# Shaping a minibinder for a Shewanella CIA30 family protein

The target is a CIA30 family protein from Shewanella, possibly a single domain of it. The binding site spans several strands and loops that present both hydrophobic and positively charged side chains.

Target sequence: MEPIDLLKQDHFGRWSIINDGVMGGLSWSQIAEQTSKDESYNLQFSGKVSLENNGGFASTTRPITDEDRQTLAKHKATKIVLTTQGDGQQYQLRLKTENGAITYKTLFHTQKDKVQHWLFSPQEFIETFRGQEFPNSDKPNFANLSDIGFLISNKQPGPFQLQILSLAIR

The starting design is a helical minibinder of 73 residues: DPKQRYKEAKSAFEQGRISFEEFLRLLEEILRAGGRRFLESVRRDGELDMSDLLSPEEMRRFERAVEEALRRQ

Co-folded model of the target and the binder:
Amino acid sequence: MEPIDLLKQDHFGRWSIINDGVMGGLSWSQIAEQTSKDESYNLQFSGKVSLENNGGFASTTRPITDEDRQTLAKHKATKIVLTTQGDGQQYQLRLKTENGAITYKTLFHTQKDKVQHWLFSPQEFIETFRGQEFPNSDKPNFANLSDIGFLISNKQPGPFQLQILSLAIR
Amino acid sequence: DPKQRYKEAKSAFEQGRISFEEFLRLLEEILRAGGRRFLESVRRDGELDMSDLLSPEEMRRFERAVEEALRRQ
Repeated sequence: MEPIDLLKQDHFGRWSIINDGVMGGLSWSQIAEQTSKDESYNLQFSGKVSLENNGGFASTTRPITDEDRQTLAKHKATKIVLTTQGDGQQYQLRLKTENGAITYKTLFHTQKDKVQHWLFSPQEFIETFRGQEFPNSDKPNFANLSDIGFLISNKQPGPFQLQILSLAIR
Repeated sequence: DPKQRYKEAKSAFEQGRISFEEFLRLLEEILRAGGRRFLESVRRDGELDMSDLLSPEEMRRFERAVEEALRRQ
């Protein structure tokens, strides 16, 4: 099956920043366009986490289109393929279902400055609902996603930087 | 931006970082600031469909808050 590439130059505007500001938090983040030496398109997710005012997270997310969902369903997609170059911190890969109520997460631990390749199946994810984890619940159907994104929340303040070198679903 | 604030409030609630009472308080502030145009935008995007996230009682309270905001427009 050909992968659905979620990291295209003309998709840059689909990425949204969602941080802790509305609850009074002081974390900030940005997503920036990057071009590697081989001219491949990638994204940098960076910023600073603050624990002040009960804050403590930064995140970015993008929608999955109806057209992409149809393609994923037709080919029974079962893998998310991710390549990163991180800063040694832990990040979450987060998925939302099309109805938007159920969120799934998996953790990945980057090594400072190392290019790492990740392959996630549905079994790698834990369902969450309003902050509670349900590891024994059904696993996500990758053909029924509304959004995919990244989040950092390690109860540790400070700068962070994650290069997202490729991201696809197949 | 009221739409951005709503998205952040919803995300914080989904993560369990704020209670339903806090979410409603933020919603009321955001609706007051954003007015009808904001409400129409969020409804169009499907962001007001909270039926799978809220209990029936919470959903009634959420709908009442939205209805009151519309009545004030």

Every structure and binding outcome here is a prediction from a modeled interface, not a measurement. Each candidate is built on, and compared with, the best design so far, called the baseline.

## Asp52 to Lys

Which way does predicted affinity move with Asp52 to Lys? Upward, and this candidate becomes the baseline. In the binder's third helix, both side chains rest against target Ala101, so the contacts do not explain why reversing the charge helps.

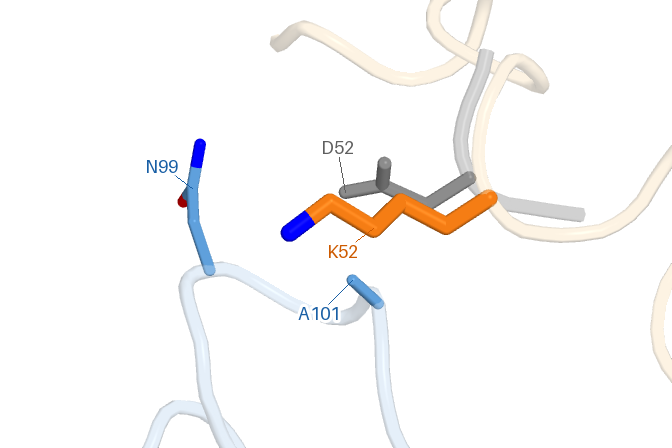
Asp52 to Lys near target Asn99 and Ala101, with the old side chain gray, the new one orange and target residues blue. Throughout, dashed lines are the polar contacts of just the one model drawn; the discussion ignores those that don't recur across predictions.

## Ala9 to Glu and Glu14 to Met

Is the candidate with Ala9 to Glu and Glu14 to Met a stronger binder? No, it is predicted to be far weaker. In the baseline's first helix, Ala9 lies against target Val22, while Glu14 forms a salt bridge with target Lys96 and backbone hydrogen bonds with Arg130 and Gly131. The candidate cannot be placed reliably on the target. A charge beside valine or the missing salt bridge could each be responsible.

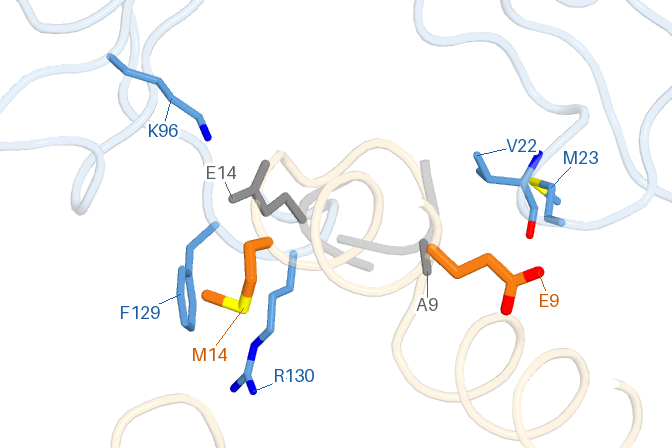
Ala9 to Glu and Glu14 to Met, with target Val22, Lys96 and Arg130.

## Gln15 to Leu

Does Gln15 to Leu make the binder stick better? No, predicted binding stays roughly where it was, and the baseline stands. This first-helix position keeps its contact with target Phe57 and adds Leu151. Binder Arg17 meanwhile trades its hydrogen bond to target Ser153 for bonds to the backbone of Asn54 and Gly55, with no evident net benefit.

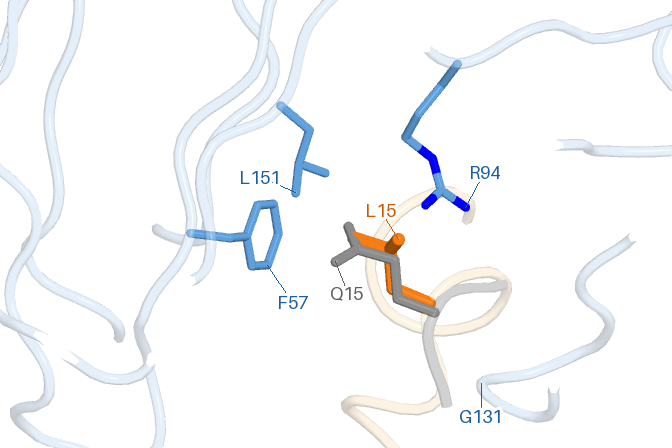
Gln15 to Leu, with target Phe57 and Leu151.

## Glu58 to Gly

Is Glu58 to Gly deleterious to predicted binding? Yes, severely. Glu58, in the binder's fourth helix, forms a salt bridge with target Arg130. Glycine removes that charge and may also loosen the helix, which could explain why no convincing bound arrangement emerges.

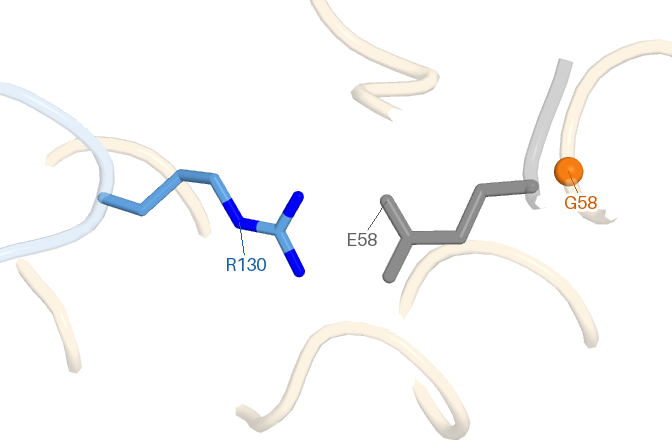
Glu58 to Gly, overlaid on the baseline's pose beside target Arg130.

## Asp49 to Tyr

Where does Asp49 to Tyr take the computed affinity? Upward, so the substitution is carried forward. Asp49, in the binder's third helix, has no lasting target contact. Tyrosine hydrogen-bonds to the backbone of target Gly100 and lies against Gly100 and Ala101. Its longer reach and broad ring probably engage a loop that aspartate cannot.

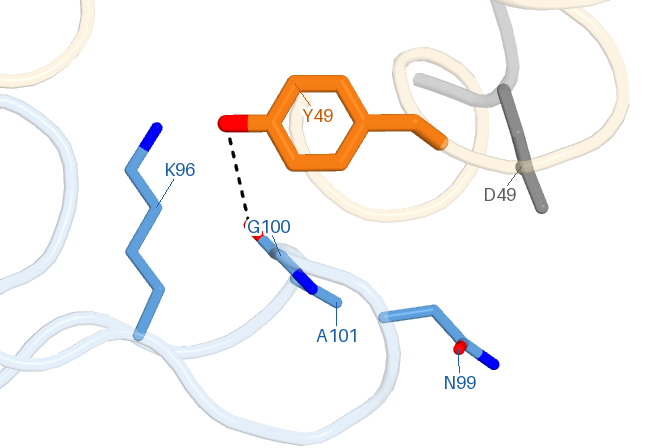
Asp49 to Tyr, with target Lys96, Gly100 and Ala101.

## Ser11 to Trp and Glu58 to Trp

Is the candidate with Ser11 to Trp and Glu58 to Trp a stronger binder? No, it is modeled as weaker. In the first helix, Ser11 only grazes target Ile18 and Phe57. Trp11 presses against both, reaches Arg94, Lys96, Thr103 and Leu151, and hydrogen-bonds to Ser59.

Binder Trp58, however, loses the salt bridge to target Arg130 and finds no steady partner, and several backbone hydrogen bonds rearrange. The lost bridge may outweigh the new packing, but neither substitution is tested alone.

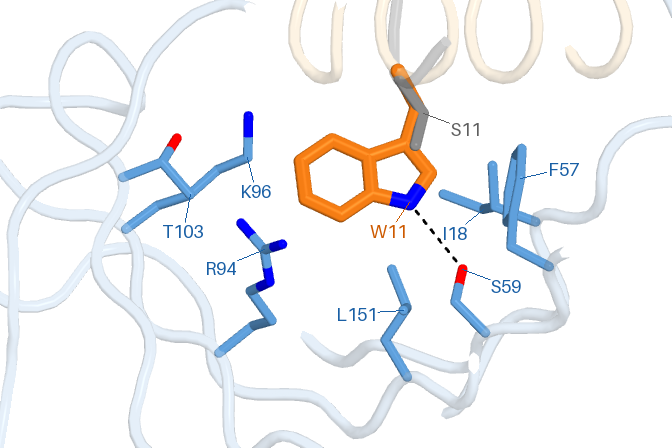
Ser11 to Trp, with target Ile18, Phe57, Ser59 and Arg94.

## Lys7 to Arg

Would you expect Lys7 to Arg to improve binding? The prediction stays about the same, so lysine remains. Both side chains merely brush target Ser16 and Ile18 from the first helix, so exchanging one positive residue for another plausibly changes little here.

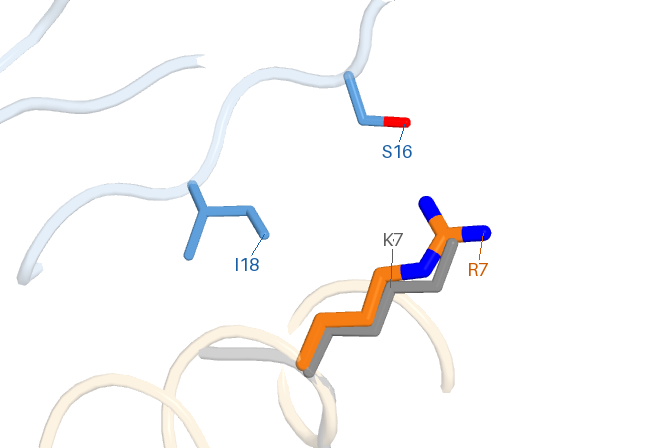
Lys7 to Arg, with target Ser16 and Ile18.

## Gln4 to Arg and Glu58 to Lys

Is Gln4 to Arg with Glu58 to Lys deleterious? Yes, predicted binding is far worse. In the baseline, first-helix Gln4 hydrogen-bonds to the backbone of target Ile17, and binder Glu58 pairs with target Arg130. The candidate has no dependable placement. Repulsion between the new lysine and Arg130 is a likely cause, though Arg4 may contribute.

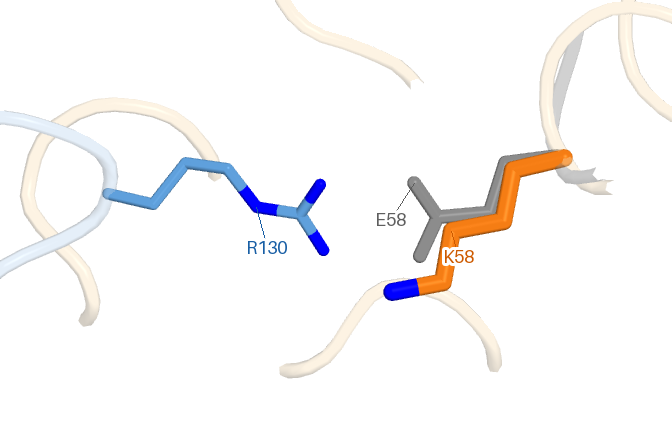
Glu58 to Lys, overlaid on the baseline's pose beside target Arg130.

## Phe13 to Leu and Leu26 to Ile

In which direction do Phe13 to Leu and Leu26 to Ile move predicted affinity? Upward, and both join the baseline. In the first helix, Leu13 only skims target Arg130, where phenylalanine lay against it. In the second, Ile26 keeps leucine's contact with target Val22.

Elsewhere, binder Tyr49 shifts its packing from target Gly100 to Lys96, and binder Glu8 stops packing against target Asn19. The helices may settle more favorably, but the contacts give no clear reason, and neither substitution can take sole credit.

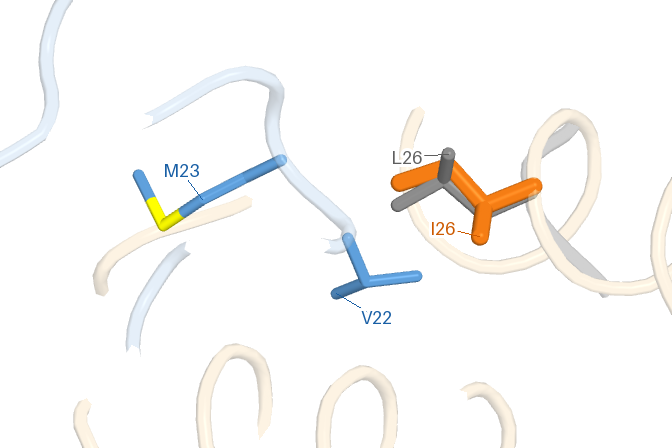
Leu26 to Ile, with target Val22 and Met23.

## Arg17 to Phe and Ile18 to Val

Do Arg17 to Phe and Ile18 to Val give a stronger binder? No, a weaker one is predicted. Both sit in the loop after the binder's first helix. Phe17 retains contact with target Met23 and Phe57 but cannot hydrogen-bond to Ser153, while Val18 still touches Met23.

Binder Ile26 gains contact with Met23, but binder Arg5 and Gln15 part from target Val22 and Phe57, respectively. These losses and the missing hydrogen bond may explain the decline.

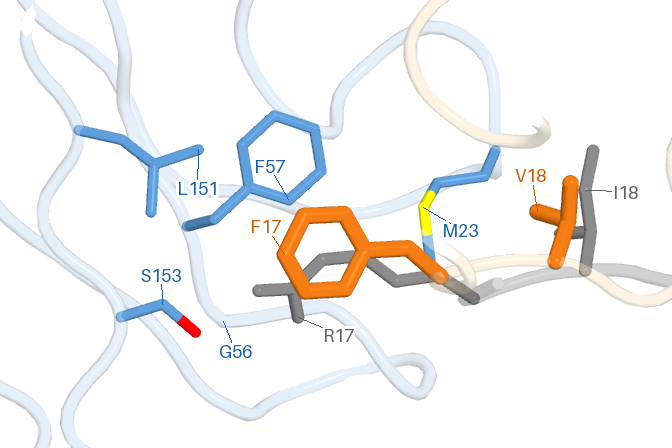
Arg17 to Phe and Ile18 to Val, with target Met23, Phe57 and Ser153.

## Arg17 to Phe and Glu63 to Gln

Does Arg17 to Phe with Glu63 to Gln help the binder stick? No, modeled binding becomes much worse. Phe17 adds contact with target Gly56 but again lacks the Ser153 bond, and binder Tyr49 slips from target Lys96 back to Gly100. Position 63, in the fourth helix, has no steady target contact either way, leaving the size of the drop unexplained.

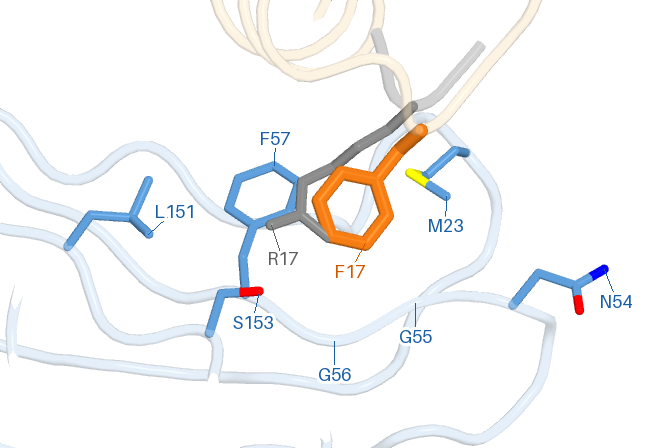
Arg17 to Phe, with target Met23, Gly56, Phe57 and Ser153.

## Lys52 to Leu

Is Lys52 to Leu harmful to predicted binding? Yes, very. In the current baseline, Lys52 lies against target Asn99 and hydrogen-bonds to its backbone. Leucine cannot make that bond and touches Ala101 instead, while binder Arg5, Tyr49 and Leu53 each lose a packing contact. Since lysine also outperforms aspartate, this position seems to suit a long, positive hydrogen-bond donor.

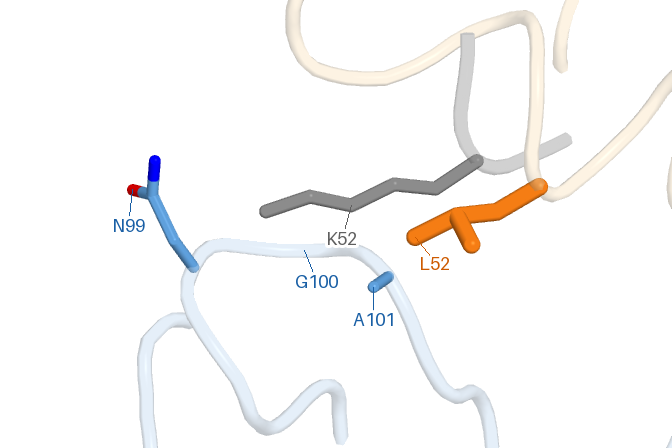
Lys52 to Leu, with target Asn99, Gly100 and Ala101.

## Lys7 to Arg and Arg17 to Phe

Which way does computed affinity go with Lys7 to Arg and Arg17 to Phe? Sharply downward. Binder Lys7 now rests on target Ile18, which Arg7 only grazes. Phe17 forfeits the bond to target Ser153, and binder Arg5 and Gln15 again lose their packing. Arginine at position 7, neutral earlier, may be less tolerable in this setting.

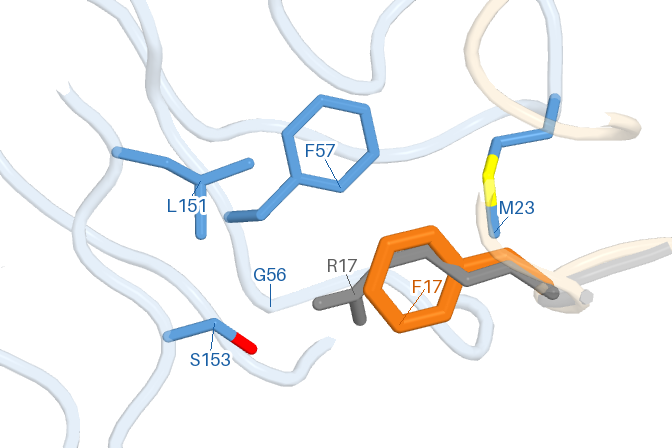
Arg17 to Phe, with target Met23, Phe57 and Ser153.

## Gln15 to Asn

Is the Gln15 to Asn candidate a stronger binder? No, it is predicted to be weaker. The shorter side chain hydrogen-bonds to target Arg94 but leaves Phe57, while binder Glu8 gains a bond to the backbone of target Asn19. Glutamine and leucine both reach Phe57 and fare similarly, suggesting that covering this ring matters more than the added bonds.

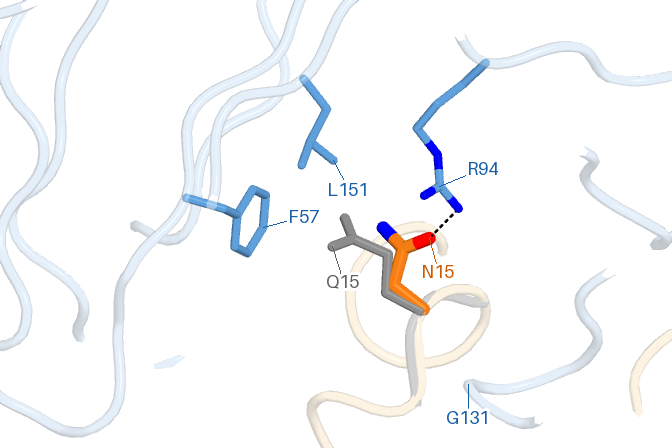
Gln15 to Asn, with target Phe57 and Arg94.

## Glu58 to Arg

Does Glu58 to Arg tighten the binder's hold? No, predicted binding is far worse. A positive side chain replaces the salt-bridge partner of target Arg130, and no trustworthy complex results. Every candidate lacking Glu58 falls behind, which points to a need for negative charge here.

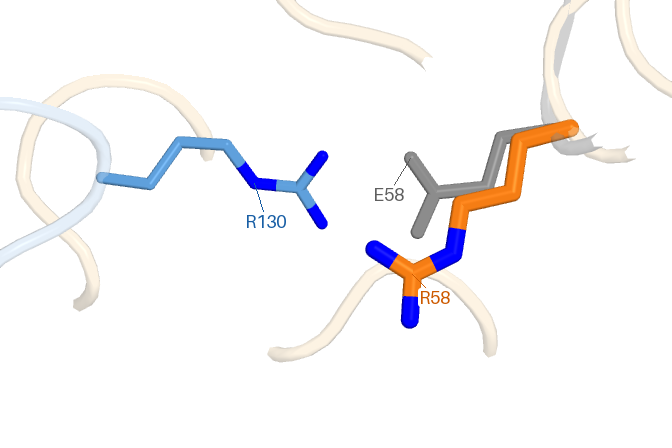
Glu58 to Arg, overlaid on the baseline's pose beside target Arg130.

## Leu53 to Ala

Is Leu53 to Ala deleterious? Yes, modeled binding weakens. From the third helix, leucine nestles against target Ala101, Phe129 and Arg130. Alanine keeps only the backbone hydrogen bond to Arg130, and binder Tyr49 loses its packing against target Lys96 and Ala101. New contacts from binder Glu8 and Leu13 apparently cannot replace the missing hydrophobic bulk.

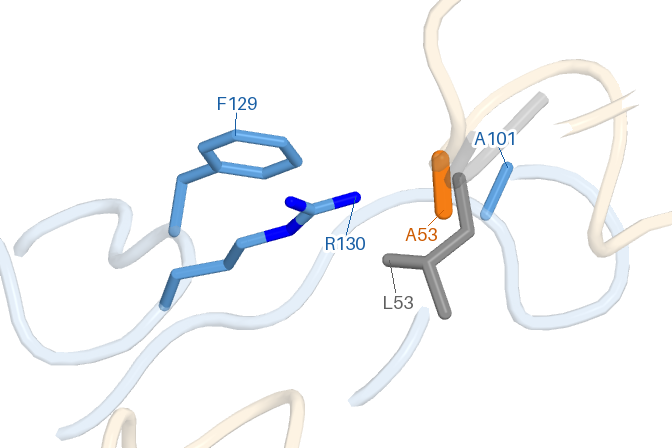
Leu53 to Ala, with target Ala101, Phe129 and Arg130.

## Arg17 to Phe

Which way does predicted affinity move with Arg17 to Phe alone? Downward, so arginine stays. The ring still meets target Met23 and Phe57, but the Ser153 hydrogen bond disappears, as does binder Gln15's contact with Phe57. Arginine probably fits because it combines a stem that packs with a polar tip. The steeper falls alongside Glu63 to Gln or Lys7 to Arg suggest that those substitutions add a cost in combination.

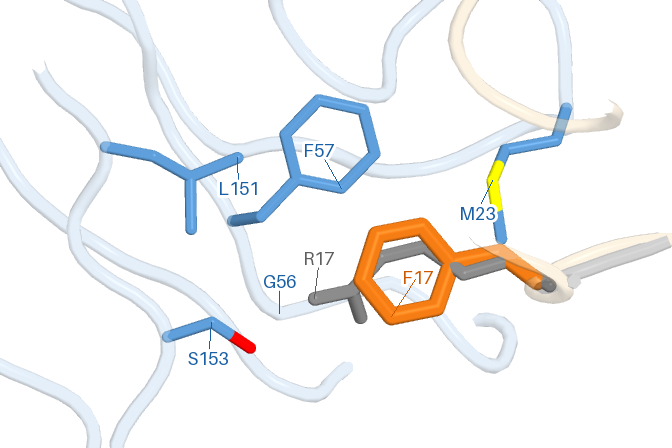
Arg17 to Phe, with target Met23, Phe57 and Ser153.

## What the target asks of a binder

The best design carries Phe13 to Leu, Leu26 to Ile, Asp49 to Tyr and Asp52 to Lys, and is predicted to bind far better than the start, with a confidently modeled interface.

Final sequence: DPKQRYKEAKSALEQGRISFEEFLRILEEILRAGGRRFLESVRRDGELYMSKLLSPEEMRRFERAVEEALRRQ

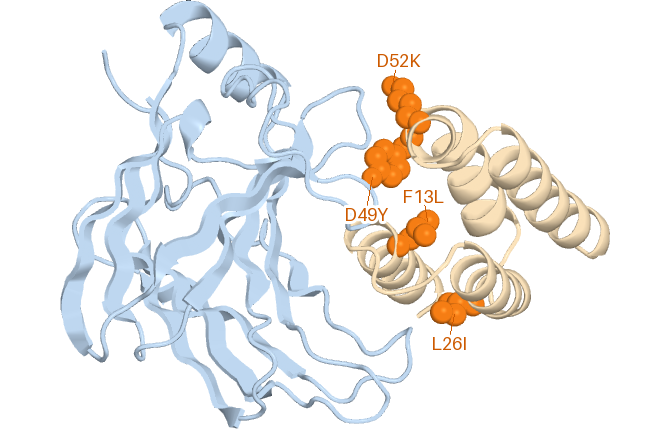
The final complex, with the target pale blue, the binder pale orange and side chains that differ from the start as orange spheres.

The predictions favor an acidic side chain at binder position 58, facing target Arg130. Binder Glu14 makes a similar pair with target Lys96, although its contribution is not isolated. Along the third helix, they favor tyrosine at 49 and lysine at 52 to reach the target's Asn99 to Ala101 loop, with a bulky hydrophobic residue at 53 against target Phe129 and Arg130.

Around target Met23 and Phe57, they favor arginine at binder position 17 and a side chain at 15 that reaches the aromatic ring. Binder Ala9 and Ile26 give target Val22 nonpolar neighbors, with Ile26 and Leu13 supported only as a pair.

The predictions argue against removing or reversing the charge at 58, replacing Arg17 or Lys52 with hydrophobic residues, and shortening the side chains at 15 or 53. Extra contacts alone do not ensure better predicted binding.